Target, a carrier domain-containing protein from Micromonospora: MPTRPELESMLTRLWSEKLNVTPIGVEDNFFALGGDSLLAADLLMDLYDRLGVEVDAAVLFLKPTIAELVDEVLAS

Starting antibody Fv: VH: QVQLVQSGAEVKKPGASVKVSCKAFGYTFRSYLIHWVRQAPGQGLEWVGWIYTRAGLTNYAQKFQGRVTMTRDTSISTAYMELSRLRSDDTAVYYCARAITYKEALGIWGQGTMVTVSS VL: DIQMTQSPSSVSASVGDRVTIACRASESFRNGFNWYQQRPGKAPQLLIYALIILVSGVPSRFSGSGSGTDFTLTINSLQPEDFATYYCQQDDIFFFTFGGGTKLEIK

The two are predicted to dock like this:
């Protein structure tokens, strides 16, 4: 399992790639930056491929920042 | 395989409470919300609410606020819905459901629990 | 809250017919739009999600379409197993809302 800084760095890159936005802060809201359900599904699929971690798509709507998603990943 | 298995049918008198269980199999229970949806005889589907099983966070439809309580026991992968102060119009089949992978659409459903409220 | 209005409430049709079922949202929304099929005495089954994507195993005679607040389920060349009740649904995480249902009956 990666460390928190490693996860934040990875998710920052993924978010920037999916959203085509820079810079990305760990407290920025995925959907406020232009994310949608399709991009969310793609992001969660990449998380599974890289880490073997499943996260309900609804959880991203409830916890839409990198910092929050790192909490969910580390708690799994 | 992913499966939700619910407790058996219940018959209750008006004013009582009912607690329906939903046991999850074949997936990481803590990773998904459990939704509850009911259907009165001959009627449509009515969303009751959800529980985020890891955090215990809940969200209820306004109609059920104050009468419904959703809980879970993660050690046995089981979600619960309790409805209090039952009325005859609470007679319905109560379903638990989970979203499909990566989406919010409800692709996995329990078999349903008939709750009959009669005097 | 978003209200989902289905029409018609029931349809009589014959095997081989083409049927369309409408669903209207009271306002536009950002989240997914889904269709469910429910056969008598059974739990609902997800048929279409994300407006147009068929669940694996669902026959290609089913299709979804729509935009804004107006959505349609189309069933081409009805089969005996298609006689069921159909529900639309929006999946806003805070307000899951089903339409009232459309019962498809054999003529």

The site was largely helical. Target Ala41, Leu44, Met45 and Tyr48 formed one hydrophobic patch, and Ala57, Ala58, Val59, Phe61 and Leu62 formed another. Charged groups came from the loop residues Glu54, Asp56 and Lys63 and from the helical Glu72. Antibody residues are prefixed VH or VL and numbered sequentially along each chain; residues without a prefix belong to the target. Every structure and binding outcome described here was computed, and none was measured.

In the starting model, CDR-H1 lay against Glu54 and Asp56, and CDR-H2 reached Val59, Leu62 and Glu72. CDR-H3 spanned both hydrophobic patches and shared the second with CDR-L3. Each variant was built on, and compared with, the best design up to that point, termed the reference. The starting Fv was the initial reference.

VH Leu33Ile with VL Phe94Val was predicted to impair binding severely. In the reference, VH Leu33 hydrogen-bonded to Asp56 through its backbone and rested against Ala58, while VL Phe94 contacted Leu62. The variant could not be placed reliably on the target, so its contacts were unknown. Both new residues are β-branched and valine is much smaller than phenylalanine, so either edit may have spoiled the fit despite remaining hydrophobic.

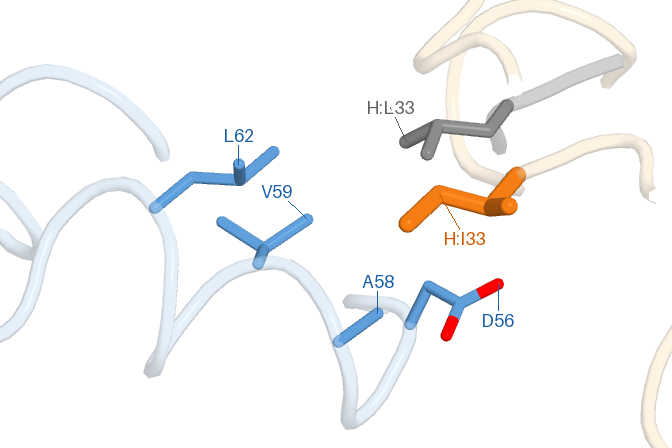
VH Leu33Ile near Asp56, Ala58, Val59 and Leu62, with the old side chain in gray, the new one in orange and target residues in blue. Here and below, any dashes link polar atoms that lie close in one sampled model; the text follows the consensus of the predictions, so the two can differ.

For VH Tyr32Glu with VH Leu33Asn, predicted binding was far weaker. VH Tyr32 had formed a hydrogen bond with Glu54 and lain against Asp56, next to the contacts of VH Leu33. No dependable model of the complex emerged. A glutamate beside these acidic residues would be expected to meet repulsion, and asparagine is a poor partner for the methyl group of Ala58, but the effects could not be separated.

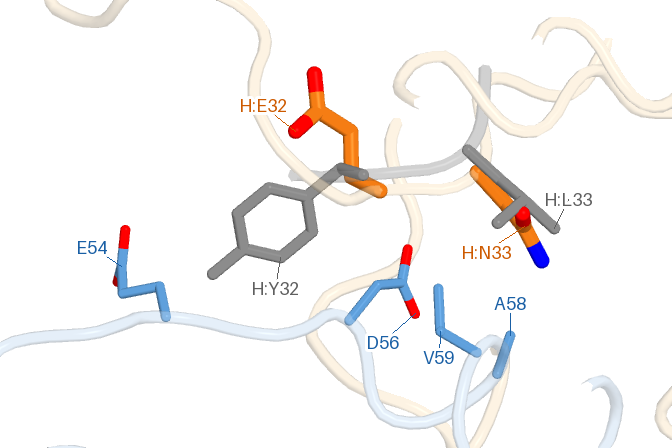
VH Tyr32Glu and VH Leu33Asn, superposed on the earlier design's pose, with Glu54, Asp56, Ala58 and Val59.

The predicted effect of VH Ala99Pro with VH Glu104Arg was strongly negative. VH Ala99 had only grazed Asp56, whereas VH Glu104 had leaned on Ala58 and Phe61. The variant's binding mode was uncertain, leaving no new contacts to explain the loss. Proline may have distorted the base of CDR-H3, or the long, charged arginine may have fitted the hydrophobic patch badly.

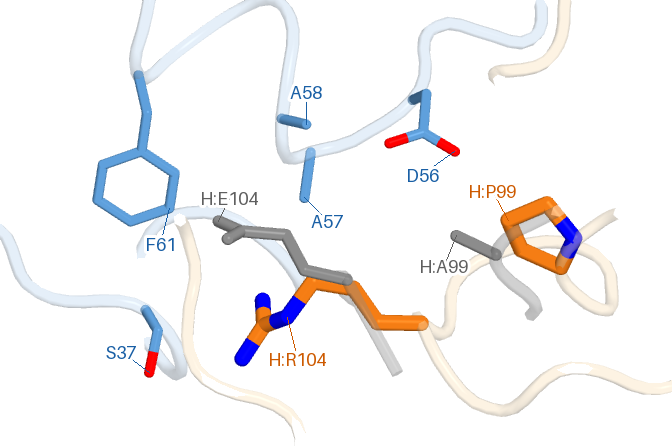
VH Ala99Pro and VH Glu104Arg with Ser37, Asp56, Ala57, Ala58 and Phe61.

Combining VH Leu33Phe with VH Tyr102Pro made predicted binding much weaker. The original side chains had covered Ala58 (VH Leu33) and Leu44 and Met45 (VH Tyr102), and the prediction gave no trustworthy arrangement for their replacements. Plausible causes were crowding by the phenyl ring at VH position 33 and loss of the ring at VH position 102. The starting Fv remained the reference.

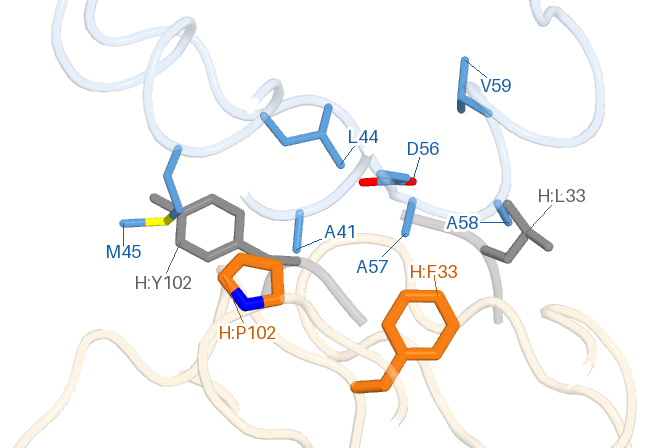
VH Leu33Phe and VH Tyr102Pro with Ala41, Leu44, Met45, Asp56 and Ala58.

The single edit VH Ala55Glu was predicted to improve binding greatly. The alanine, in CDR-H2, had made no consistent contact with the target, whereas the glutamate formed a salt bridge with Lys63. It also came close to the like-charged Glu72, but pairing with the lysine apparently outweighed any repulsion. With no other edit present, the gain could be assigned to this position, and the variant became the reference.

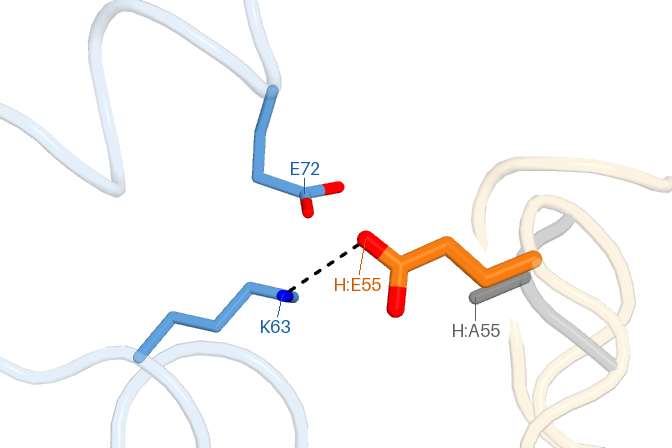
VH Ala55Glu with Lys63 and Glu72.

VH Ser31Asn with VH Glu104Val had a positive predicted effect. Like the serine, VH Asn31 hydrogen-bonded to the backbone of Glu54 and made a main-chain hydrogen bond with Asp56, although it lacked the serine's packing against Glu54. VH Val104 met Ala57, Ala58 and Phe61, as the glutamate had in the reference. Elsewhere, VL Phe94 regained the Leu62 contact seen in the starting model. Valine may have helped by covering a nonpolar surface without the cost of burying a carboxylate, but neither edit was tested alone. Both were carried forward.

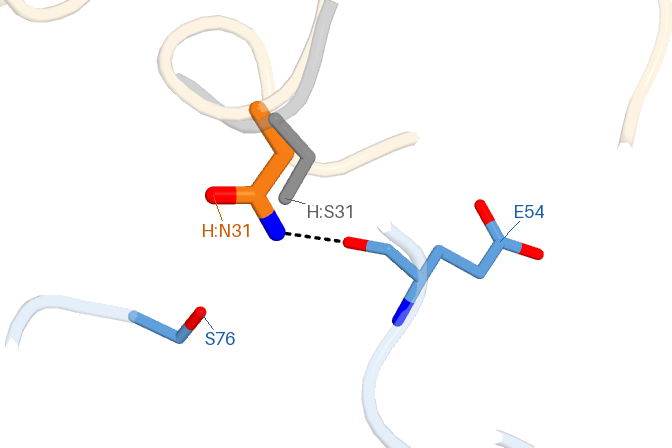
VH Ser31Asn with Glu54 and Ser76.

With VH Asn31Gln and VH Glu55Thr, predicted binding became far weaker. VH Gln31 preserved the hydrogen bonds to Glu54 and Asp56 and added packing against Glu54. VH Thr55, short and uncharged, lost the salt bridge to Lys63 and found no stable partner. Given the isolated effect of VH Ala55Glu, the missing bridge was the likelier cause, though a contribution from the glutamine could not be excluded.

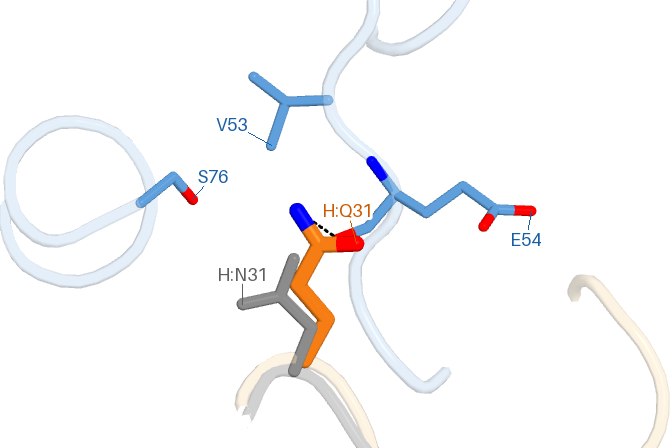
VH Asn31Gln with Val53, Glu54 and Ser76.

VH Tyr102Phe with VH Lys103Val gave stronger predicted binding. The phenylalanine lay across Ala41, Leu44, Met45 and Tyr48, just as the tyrosine had in the reference. VH Lys103 had packed against Ala41, while the valine only brushed Ala41 and Ala57. The contacts themselves therefore did not explain the gain. Removing a hydroxyl and a charge may have made this part of CDR-H3 easier to bury against a hydrophobic surface. The two edits entered the reference together, their separate contributions unknown.

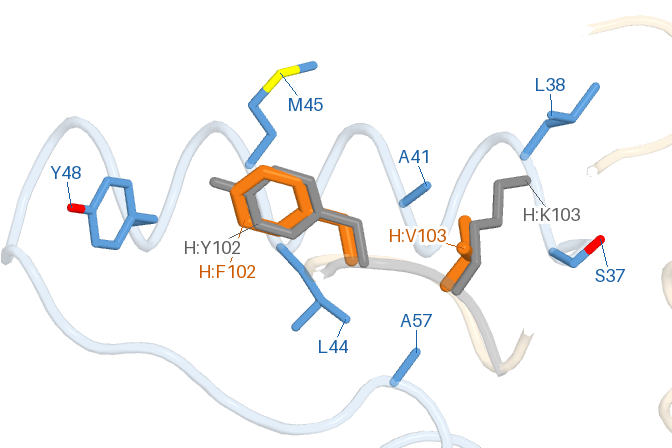
VH Tyr102Phe and VH Lys103Val with Ala41, Leu44, Met45, Tyr48 and Ala57.

A large negative effect was predicted for VH Leu33Asp with VH Thr101Ala. VH Asp33 kept the backbone hydrogen bond to Asp56, but it gave up the leucine's packing against Asp56 and Ala58 and brought its own negative charge close to Asp56. VH position 101 made only marginal contact with Glu54 before and after. Nearby, VH Asn31 lost its hydrogen bond to Glu54, VH Tyr52 its packing against Glu72, and VH Arg54 its packing against Ala75. A new hydrogen bond from the backbone of VL Gly32 to Ser37 did not compensate. The pattern suggested that the aspartate had unsettled both CDR-H1 and CDR-H2, although that edit was not isolated.

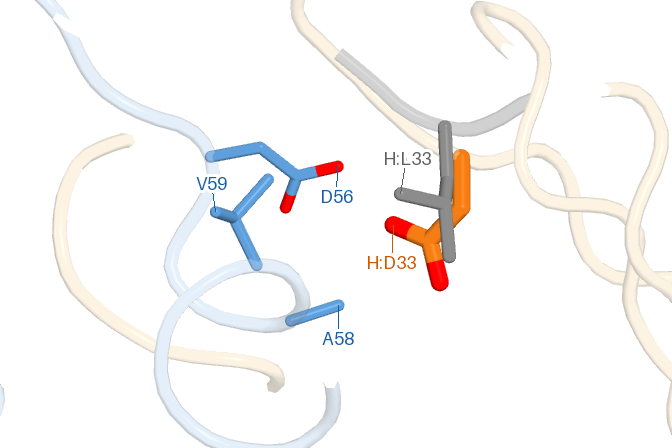
VH Leu33Asp with Asp56, Ala58 and Val59.

VL Arg30Lys left predicted binding essentially unchanged. The arginine had donated a hydrogen bond to the backbone of Gly35, and the lysine kept the charge but had no persistent target contact. That hydrogen bond thus appeared to contribute little. The reference retained arginine.

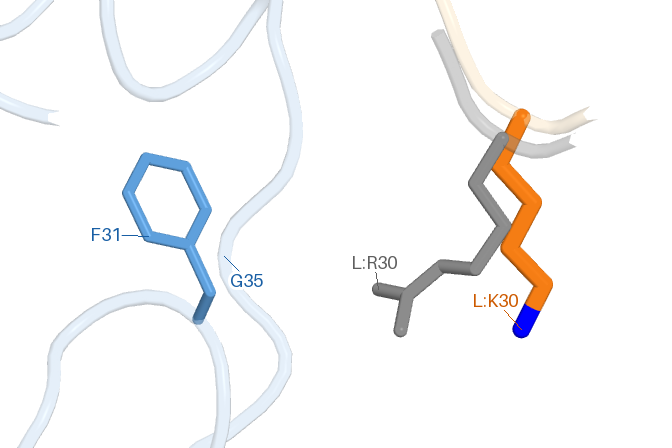
VL Arg30Lys with Phe31 and Gly35.

The predicted effect of VH Glu55Asp was neutral. The shorter aspartate still formed the salt bridge with Lys63 and no longer approached Glu72. Together with the alanine and threonine variants, this suggested that a carboxylate within reach of Lys63 mattered more than side-chain length or proximity to Glu72. VH Glu55 stayed in the reference.

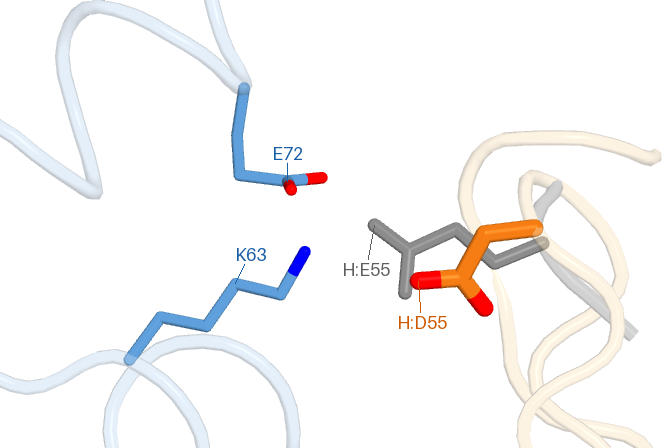
VH Glu55Asp with Lys63 and Glu72.

VH Phe102Pro with VH Gly107Ala was predicted to impair binding. Proline still touched Ala41 and Met45 but did not reach Leu44 or Tyr48, and VH position 107 had no regular target contact as either residue. The hydrogen bond from VH Tyr32 to Glu54 and the contact of VH Val104 with Phe61 were also lost. New packing of VH Asn31 and VH Tyr32 against Val55, and of VH Arg54 against Glu72, did not offset these changes. Reduced coverage of the hydrophobic patch was the simplest explanation, although an indirect effect of the alanine remained possible.

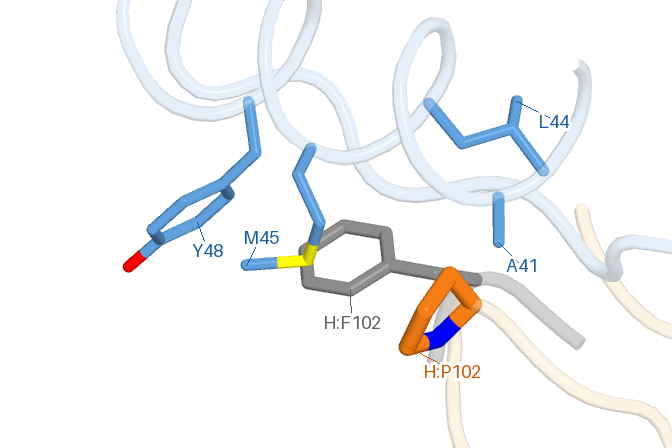
VH Phe102Pro with Ala41, Leu44, Met45 and Tyr48.

VL Gly32Ala with VL Ile93Val made no appreciable difference to predicted binding. VL position 32 only skimmed Ser37 with or without the methyl group. VL Val93 maintained the isoleucine's contacts with Ala58, Phe61 and Leu62, suggesting that a slightly smaller branched side chain sufficed there. Neither edit was carried forward.

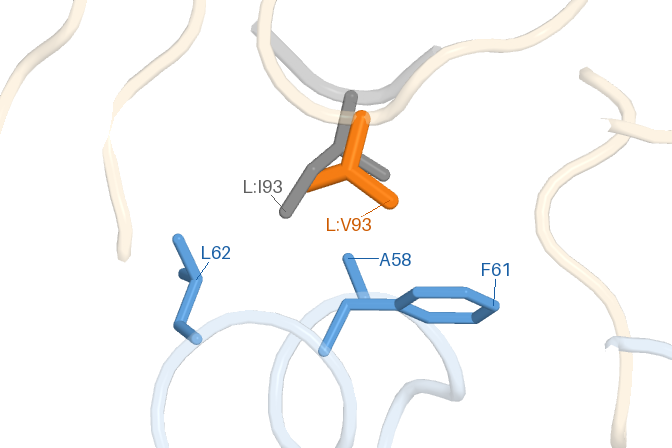
VL Ile93Val with Ala58, Phe61 and Leu62.

After VL Arg30Met, predicted binding was about the same as for the reference. Methionine, whose side chain has no hydrogen-bond donor, lost the link to the Gly35 backbone and made no lasting contact in its place. On the other chain, VH Arg30 gained a hydrogen bond to the backbone of Ala75. Taken with the lysine variant, this implied that VL position 30 needed neither its hydrogen bond nor its charge. The edit was not retained.

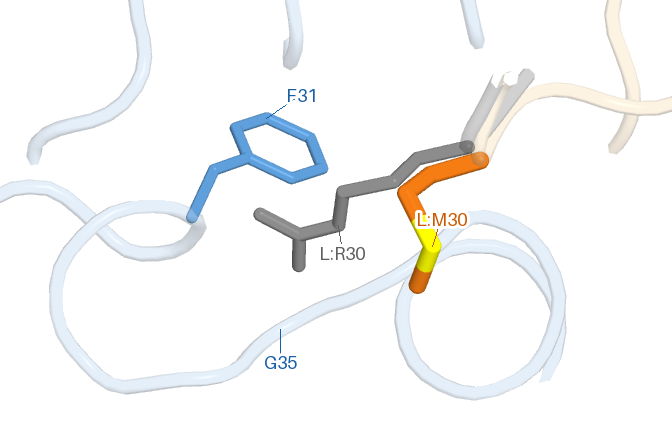
VL Arg30Met with Phe31 and Gly35.

Pairing VH Phe102Pro with VH Val104Gln gave far weaker predicted binding. Proline again kept Ala41 and Met45 while losing Leu44 and Tyr48. VH Gln104 contacted Ala57, Ala58 and Phe61 as valine had, but set a polar amide against them. VH Tyr32 lost its hydrogen bond and packing with Glu54, and VL Phe94 separated from Leu62. In exchange, VH Asn31 and VH Tyr32 met Val55, and VH Arg54 hydrogen-bonded to the backbone of Ala75. The loss exceeded that of the earlier VH Phe102Pro variant, consistent with a preference for a nonpolar residue at VH position 104, though glutamine was never tested alone.

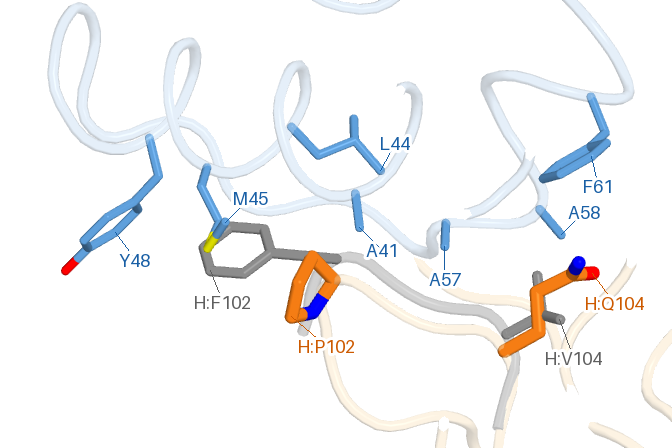
VH Phe102Pro and VH Val104Gln with Ala41, Leu44, Met45, Tyr48, Ala57, Ala58 and Phe61.

The best design overall carried VH Ser31Asn, VH Ala55Glu, VH Tyr102Phe, VH Lys103Val and VH Glu104Val, with VL unchanged. Its predicted binding was far stronger than that of the starting Fv, and its interface was modelled with confidence.

Its sequence was: VH: QVQLVQSGAEVKKPGASVKVSCKAFGYTFRNYLIHWVRQAPGQGLEWVGWIYTREGLTNYAQKFQGRVTMTRDTSISTAYMELSRLRSDDTAVYYCARAITFVVALGIWGQGTMVTVSS VL: DIQMTQSPSSVSASVGDRVTIACRASESFRNGFNWYQQRPGKAPQLLIYALIILVSGVPSRFSGSGSGTDFTLTINSLQPEDFATYYCQQDDIFFFTFGGGTKLEIK

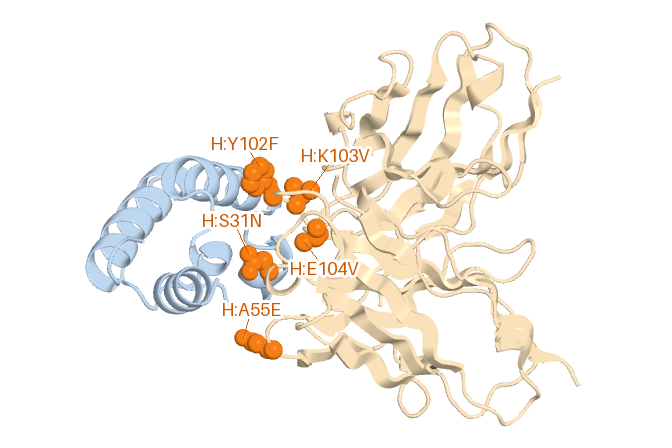
The whole final complex, with the target in pale blue, the antibody in pale orange and side chains that differ from the start as orange spheres.

Against this target, the predictions most clearly favored an acidic residue at VH position 55, either glutamate or aspartate, paired with Lys63. They also favored a nonpolar CDR-H3, although that evidence came from paired edits. The preferred loop had an aromatic ring at VH position 102 over Ala41, Leu44, Met45 and Tyr48, valine at VH position 103, and a compact hydrophobic side chain at VH position 104 against Ala57, Ala58 and Phe61. In CDR-H1, the favored arrangement combined hydrogen bonds from VH Asn31 and VH Tyr32 to the Glu54–Asp56 loop with leucine at VH position 33; every variant that replaced this leucine, always alongside another edit, had far weaker predicted binding.

VH Trp50, VH Tyr52 and VH Arg54 engaged the region around Val59, Leu62 and Glu72 but were never varied, and the role of VL Phe94 at Leu62 was not isolated. VL position 93 accepted isoleucine or valine, and VL position 30 accepted arginine, lysine or methionine. The predictions disfavored variants that placed acidic side chains beside Glu54 and Asp56, introduced proline into CDR-H3, put a polar or charged residue at VH position 104, or left Lys63 without a carboxylate partner.